User: The target is a bacterial SnoaL-like domain-containing protein: MSTAATDEAAVRELHRGFIDANKVGDVAFLKAHMVPGDKLIWDNLNKSVYIGLDHICRLWEYLRYVSGGVPAQVEVWDEQVHVVGDLAWVHAMMRFQADFGPVGKVDMPSRETEIWQRIDGEWKMVHFHCSIHEPEGAEGGL
The starting minibinder is: MSEKEVHLRYFFASMDFAANGDEPIEEFYEAIEELEKKSPEKFKELAEETDSIKDPKEFFEELKKFLREVNK

The predicted pose of the binder on its target:
């Protein structure tokens, strides 16, 4: 049986891997570490809700395509990881900056939450939420 | 303020199209940029006419309609 400290380290490593995957649209990471099927609920930066891993894979493939493979800059800070049994959650402040070529450039200060569940001995992300953080004077908000 | 948001709202709509497996829509971004550069008054009109639209797909349909009318 894992300890809370061991589990926290594992989830923190997965969170950092997720951030790295997000920079480059690494669909292999999604397939390896997100829960398959409709259990995955993804509240995207564009304020849309996507249900199911296939939607996110198509989205990341698209974003990687329009960026010409150029990585995004992703800053995270104030990361918190909490574990209770087979559930964990991560919260972080985030700034996502990318050049998506013909569909535009973005600079999005935001907040993100990840919910991870241990399923068959492996941590899988079951929920992602990202909301635009609009401090006074911020650009890119709606 | 609403003029700044046209580009962002276009990008947001394009994400939905991609996630849902719809056709790519990147060709309209160039039309938006050209409109903003060459006809700021028409670009302001676009921003004003779409300002109340909250649904990204509805926004994109109105954007397409506006751009077709401008290019007549």
């Amino acid at each position: 049986m894992s300890t809370a400290a061991t589990d926290e380290a594992a989830v923190r490593e997965l969170h950092r891997g997720f951030i790295d995957a997000n920079k480059v649209g690494d669909v292999a990471f999604l397939k390896a570490h997100m829960v398959p099927g409709d259990k995955l609920i993804w509240d995207n930066l564009n304020k849309s809700v996507y249900i199911g891993l296939d939607h996110i894979c198509r989205l990341w493939e698209y974003l990687r395509y329009v960026s010409g493979g150029v990585p995004a800059q992703v800053e995270v800070w104030d990361e918190q990881v909490h574990v209770v049994g087979d559930l964990a959650w991560v919260h972080a402040m985030m700034r996502f900056q990318a050049d998506f070529g013909p569909v535009g450039k973005v600079d999005m200060p935001s907040r993100e939450t990840e919910i991870w569940q241990r399923i068959d001995g492996e941590w899988k992300m079951v929920h992602f939420h990202c909301s635009i953080h609009e401090p006074e004077g911020a650009e890119g908000g709606l | 303020m609403s003029e700044k948001e046209v580009h962002l709202r276009y990008f947001f709509a394009s994400m939905d199209f991609a996630a849902n497996g719809d056709e790519p829509i990147e060709e309209f971004y160039e039309a938006i940029e050209e409109l903003e550069k060459k006809s700021p008054e028409k670009f302001k009109e676009l921003a004003e006419e779409t300002d109340s639209i909250k649904d990204p797909k509805e926004f994109f349909e109105e954007l397409k309609k506006f751009l077709r009318e401008v290019n007549k």
Where do they meet?

Model: Binder helices 1 and 2 face a site comprising the target's helical stretch from H55 to V66, strand residues F100 and V103, and loop residues N46, S48 and Y50. Every structure and binding outcome here is computed, not measured. Each mutant is compared with the reference, the best design so far.

User: Binder A18 in helix 1 packs against target Y62, and E26 in helix 2 grazes target Y65. Suppose A18→E and E26→A are introduced. What happens?

Model: Predicted binding weakens greatly, and no reliable pose emerges. A charged glutamate may fit poorly against Y62, but the replacements aren't tested separately.

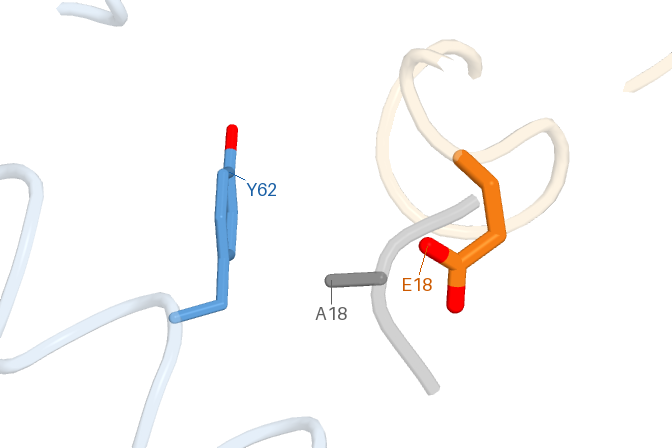
A18→E overlaid on the earlier pose near target Y62, with old side chain gray, new orange and target residues blue. Only one of the repeated predictions is pictured each time, with dashes for its possible hydrogen bonds; the description keeps to bonds found in a majority of the models.

User: Binder N20 in helix 1 brushes target H55 and R58. Is predicted binding preserved with N20→R?

Model: Preserved and improved, the prediction says, making this the reference. Arginine only skims target S48, Y50 and R58, but binder H7, I25 and Y29 gain packing on target G104, Y62 and Y65, respectively. The benefit may therefore be indirect.

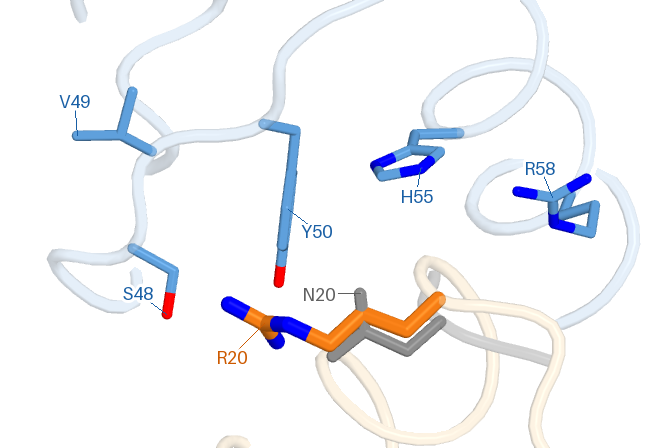
N20→R with target S48, Y50, H55 and R58.

User: Binder H7 in helix 1 rests on target V103 and G104. Is H7→E expected to increase affinity?

Model: No, a decrease is expected. Glutamate merely brushes target V103 and K105, and binder I32 leaves target P102. In this setting, lost packing probably costs more than approaching the lysine repays.

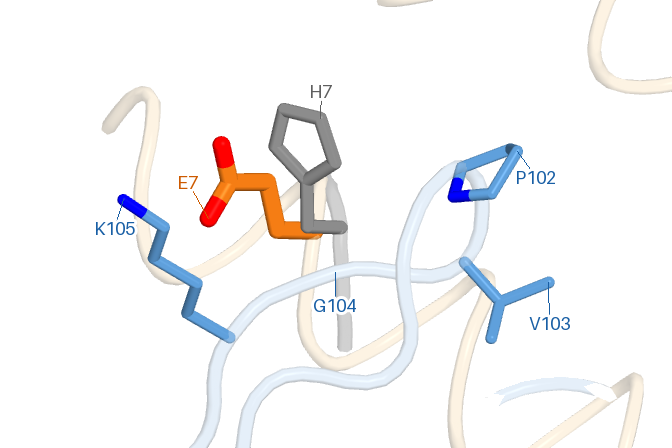
H7→E with target V103, G104 and K105.

User: Binder M15 in helix 1 packs against target N46 and L59. Is M15→L predicted to engage the target more strongly?

Model: No, less strongly in the model. Leucine keeps both partners and adds target Y62 and L63, while backbone hydrogen bonds appear elsewhere. The contacts don't explain the decline, though flexible, unbranched methionine may simply fit better.

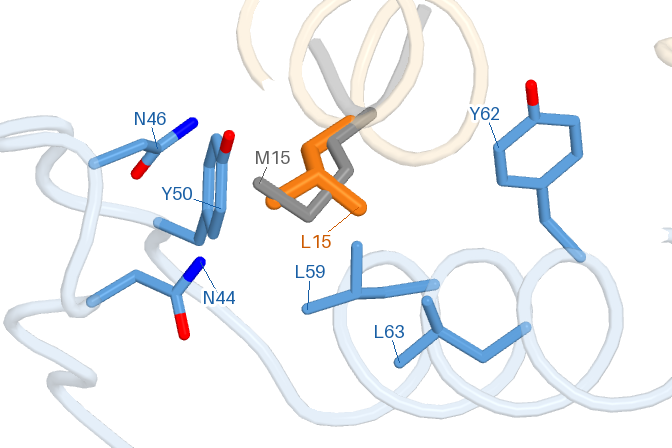
M15→L with target N46, L59, Y62 and L63.

User: Binder F28 in helix 2 has no consistent target contact. Would weaker binding be expected from F28→Y?

Model: Yes, much weaker binding is predicted. Tyrosine finds no steady partner either, and binder H7, Y29 and I32 lose packing on target G104, Y65 and P102. The added hydroxyl may disturb how the binder's helices sit.

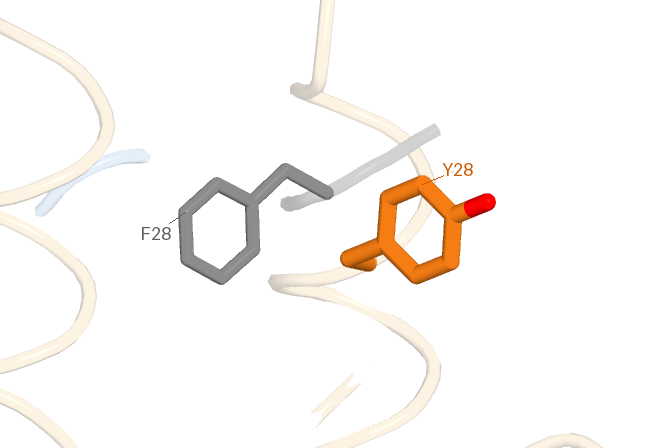
F28→Y, with the earlier binder overlaid on the new pose.

User: Binder M15 contacts target N46 and L59, while A19, also in helix 1, packs on target Y50 and hydrogen-bonds to R58 through the backbone. Are M15→V and A19→Q harmful or helpful?

Model: Very harmful, by prediction, leaving no dependable pose. Valine may be too short or glutamine too bulky.

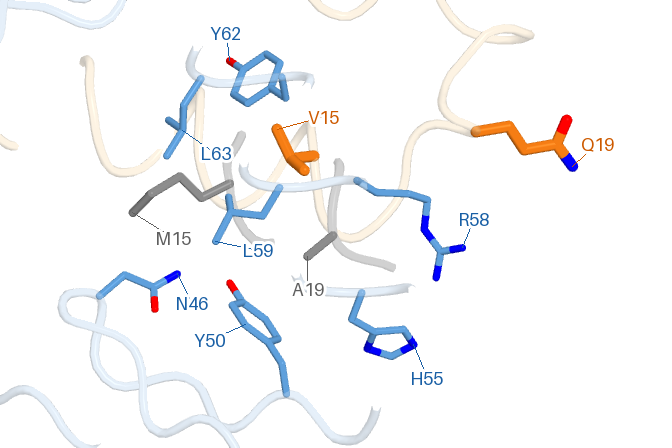
M15→V and A19→Q overlaid on the earlier pose near target N46, Y50, R58 and L59.

User: Binder A18 lies against target Y62, and G21, in the loop after helix 1, grazes target R58. Suppose we make A18→S and G21→D?

Model: Binding is expected to weaken sharply, and the model cannot place the binder with confidence. Polarity at 18 may be unwelcome, or the turn may need glycine's flexibility.

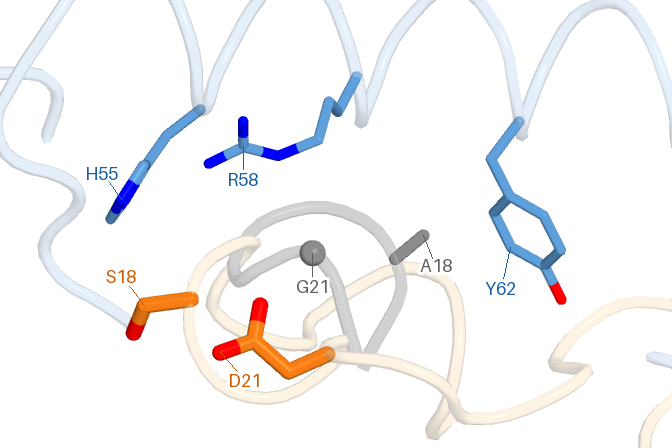
A18→S and G21→D overlaid on the earlier pose near target H55, R58 and Y62.

User: Binder H7 packs on target V103 and G104, S14 in helix 1 packs on and hydrogen-bonds to target Y62, and E33 in helix 2 touches target P102. Is modelled binding preserved with H7→E, S14→G and E33→K?

Model: It is predicted to improve greatly, and all three enter the reference. E7 packs on G104 and hydrogen-bonds to the target's K105 backbone, G14 just grazes Y62, and K33 stays on P102. Target R58 gains backbone hydrogen bonds with binder A18, G21 and E23, losing the one with A19. Glycine may let the helix settle closer. Since H7→E alone is unfavorable, the gain probably involves the other replacements or their combination.

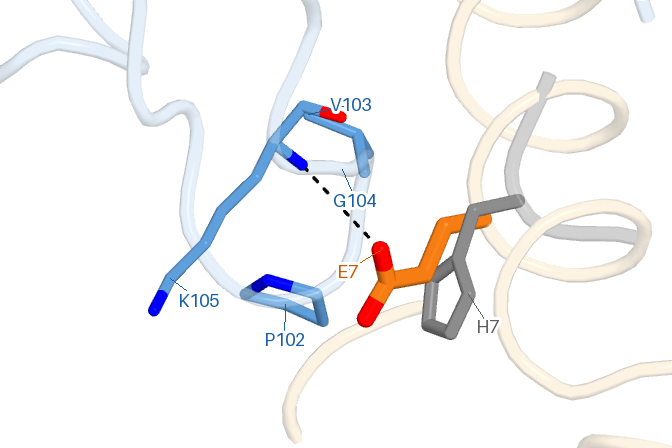
H7→E with target V103, G104 and K105.

User: Binder F28 now packs against target Y62. Is F28→Y expected to raise affinity here?

Model: No, a large decrease is expected. Tyrosine scarcely reaches Y62, binder I25 leaves target E61, and backbone hydrogen bonds to target H55 and R58 disappear. Both backgrounds suggest that a hydroxyl suits this position poorly.

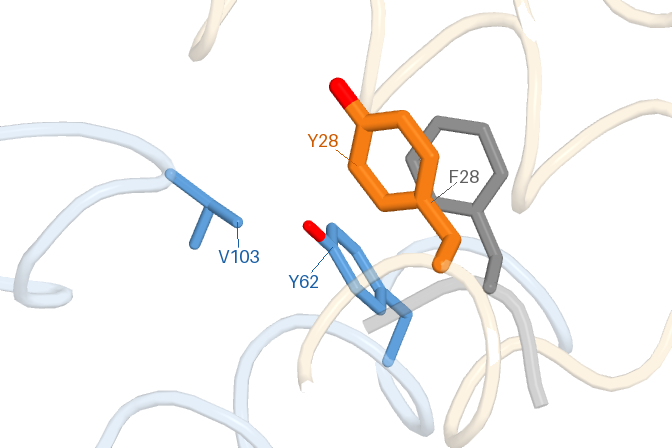
F28→Y with target Y62 and V103.

User: Binder M15 sits on target N46 and L59, and F28 on Y62. Binder A19 packs on Y50, with a backbone hydrogen bond to H55. Will M15→I, A19→T and F28→I strengthen predicted engagement?

Model: No, modelled binding is far weaker, with no trustworthy pose. All three branch close to the backbone, which helices tend to disfavor, but none can be singled out.

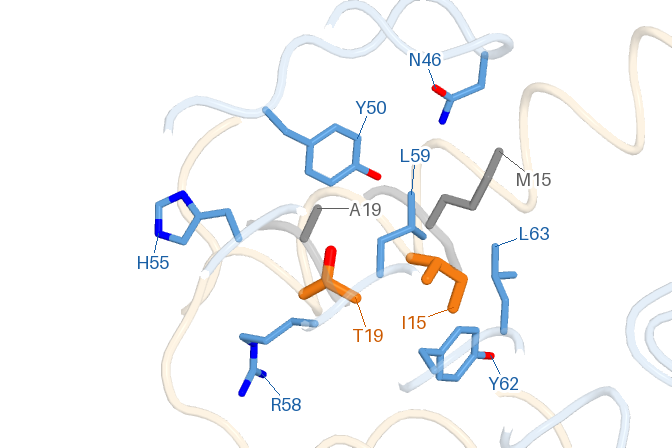
M15→I and A19→T with target N46, Y50, H55 and L59.

User: Binder E36 in helix 2 packs against target P102. Would E36→F be expected to bind less well?

Model: Yes, far less well, by prediction. Phenylalanine keeps P102, and binder M15, D16 and A19 gain contacts, but E7, L8 and Y10 lose target G104, M108 and V103. The ring may tilt the start of helix 1 away.

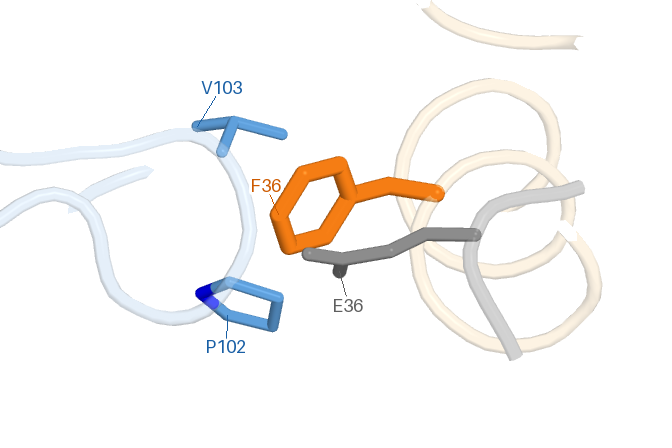
E36→F with target P102 and V103.

User: Binder L8 in helix 1 contacts target M108 and L142. In helix 2, F28 packs on target Y62 and E30 hydrogen-bonds to target Y65. Do L8→Q, F28→H and E30→R harm or help?

Model: The predicted harm is large, and no convincing pose remains. Making two hydrophobic residues polar could be responsible, as could the charge reversal.

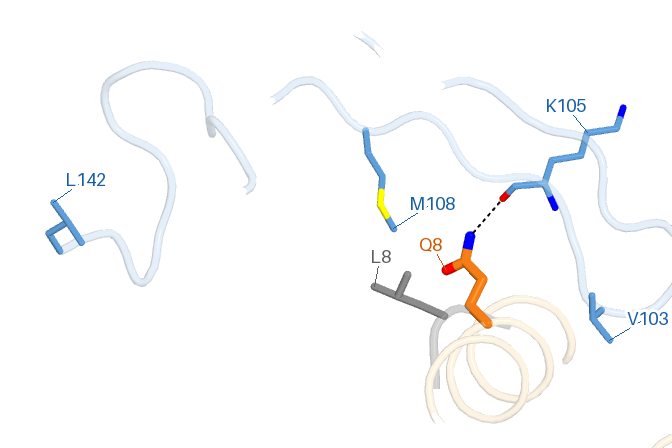
L8→Q with target M108 and L142.

User: In helix 1, binder Y10 touches target V103, while F12 packs on target N46 and M108 and has a backbone hydrogen bond to N46. Suppose Y10→E and F12→Y are introduced?

Model: Computed binding weakens a great deal. E10 has no steady partner, Y12 keeps only its N46 packing, and binder D16 loses its hydrogen bond to N46. Despite new packing elsewhere, these losses may matter, though either replacement could be responsible.

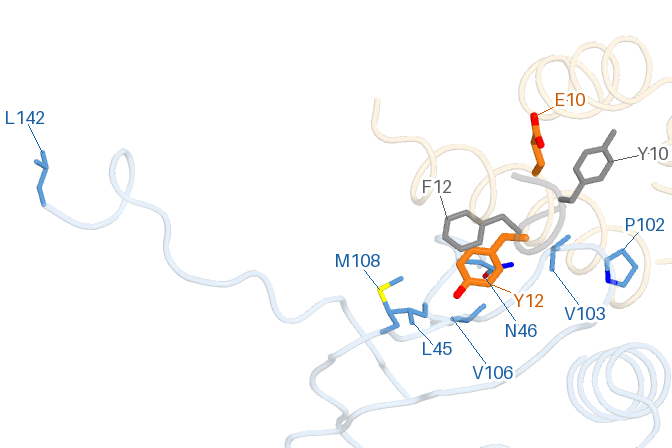
Y10→E and F12→Y with target N46, V103 and M108.

User: Binder F11 in helix 1 packs on target F100 and V106, and its backbone hydrogen-bonds to that of V103. Binder E36 touches target P102. Does modelled binding survive F11→N and E36→S?

Model: Predicted binding is severely reduced. N11 retains only the backbone bond, and S36 hardly reaches P102. Removing the ring from a hydrophobic patch is a plausible cause, although it isn't isolated.

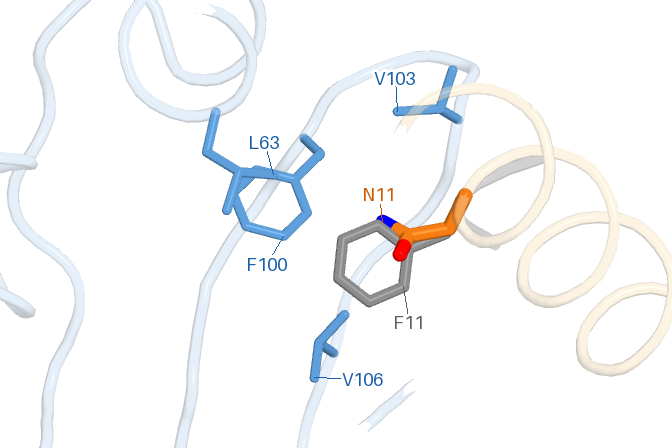
F11→N with target F100, V103 and V106.

User: Binder F12 packs on target N46 and M108, with its backbone bond to N46, and I32 in helix 2 packs on target P102 and V103. Are F12→N and I32→V expected to increase affinity?

Model: Yes, an increase is expected, and both join the reference. Neither new residue contacts the target consistently, and binder L8 loses target M108. The contacts don't account for the gain, but the old packing seems dispensable.

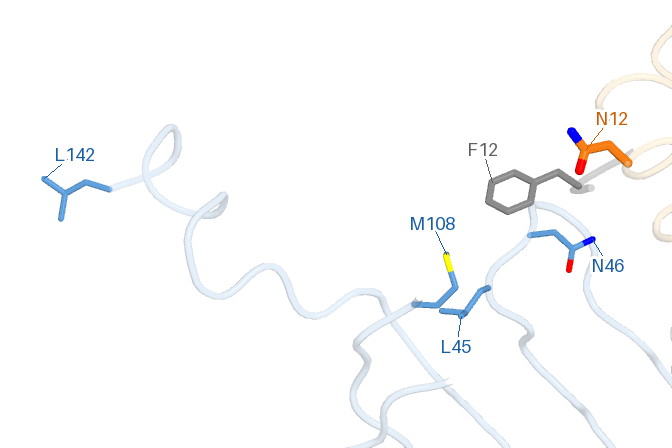
F12→N with target N46 and M108.

User: Binder E7 now only brushes target V103. Is E7→D predicted to let the binder engage more strongly?

Model: No, much less strongly in the prediction. Aspartate has no lasting target contact. So small a loss explains little, but aspartate's lower helix propensity may contribute.

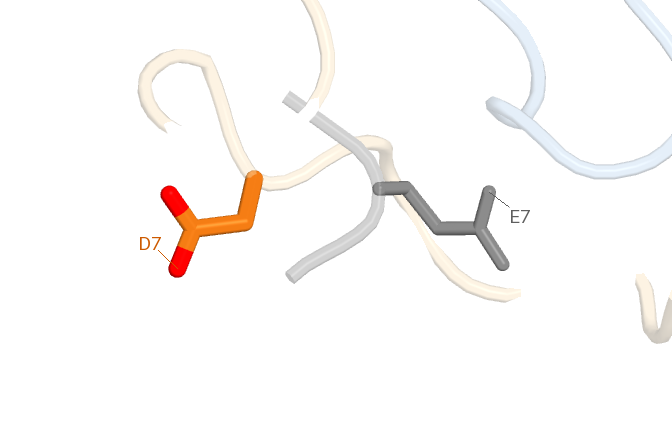
E7→D, with the earlier binder overlaid on the new pose.

User: Binder E7 grazes target V103, and G14 grazes target Y62. Would weaker binding be predicted for E7→Y with G14→Y?

Model: Yes, far weaker binding is expected. Y7 finds no steady partner, Y14 packs on V103, and binder E23 loses its backbone hydrogen bond to target R58. Bulk at 14 may push the binder out of position, though Y7 could share responsibility.

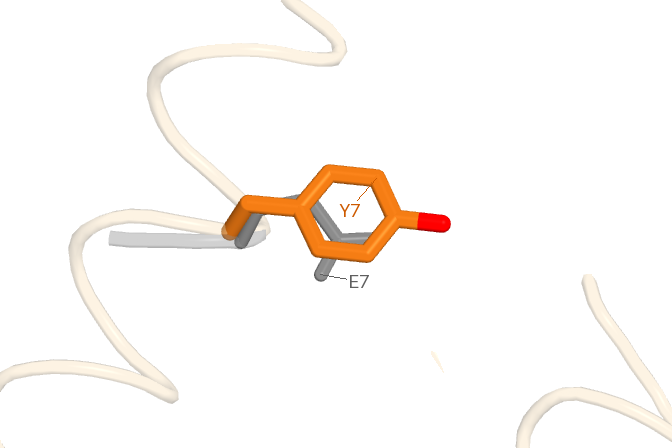
E7→Y, with the earlier binder overlaid on the new pose.

User: Which design is best overall?

Model: The one carrying H7→E, F12→N, S14→G, N20→R, I32→V and E33→K. It has a confidently modelled interface and is predicted to bind far better than the start.
Its sequence is: MSEKEVELRYFNAGMDFAARGDEPIEEFYEAVKELEKKSPEKFKELAEETDSIKDPKEFFEELKKFLREVNK

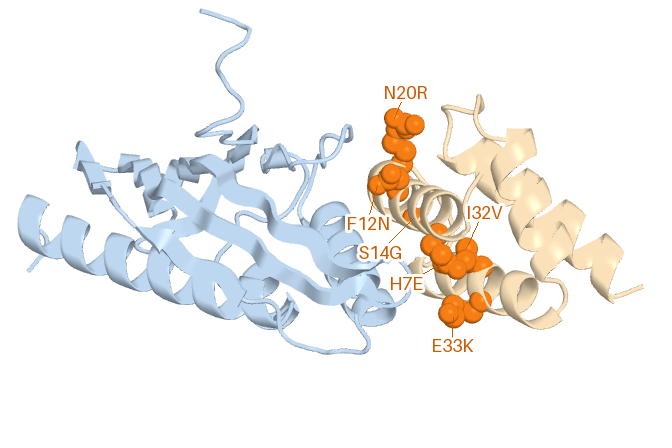
The final complex, with target pale blue, binder pale orange and side chains differing from the start as orange spheres.

User: What does this target want from a binder?

Model: The predictions favor hydrophobic packing by binder F11 on target F100 and V103, flexible M15 on N46, L59 and L63, and F28 on Y62. Binder I25 covers target E61 and Y62, E26 meets Y65, and Y29 packs on Y65 and V66. Polar anchoring comes from binder D16, hydrogen-bonded to target N46 and S48, and from backbone bonds linking binder A18, G21 and E23 to target R58.

They also favor arginine at binder position 20 and, judging from combined replacements, small residues at 14, 18, 19 and 21, with A19 against target Y50. Position 12 needs no ring. They disfavor leucine at 15, tyrosine at 28, aspartate at 7 and phenylalanine at 36, and extra contacts alone don't ensure better predicted binding.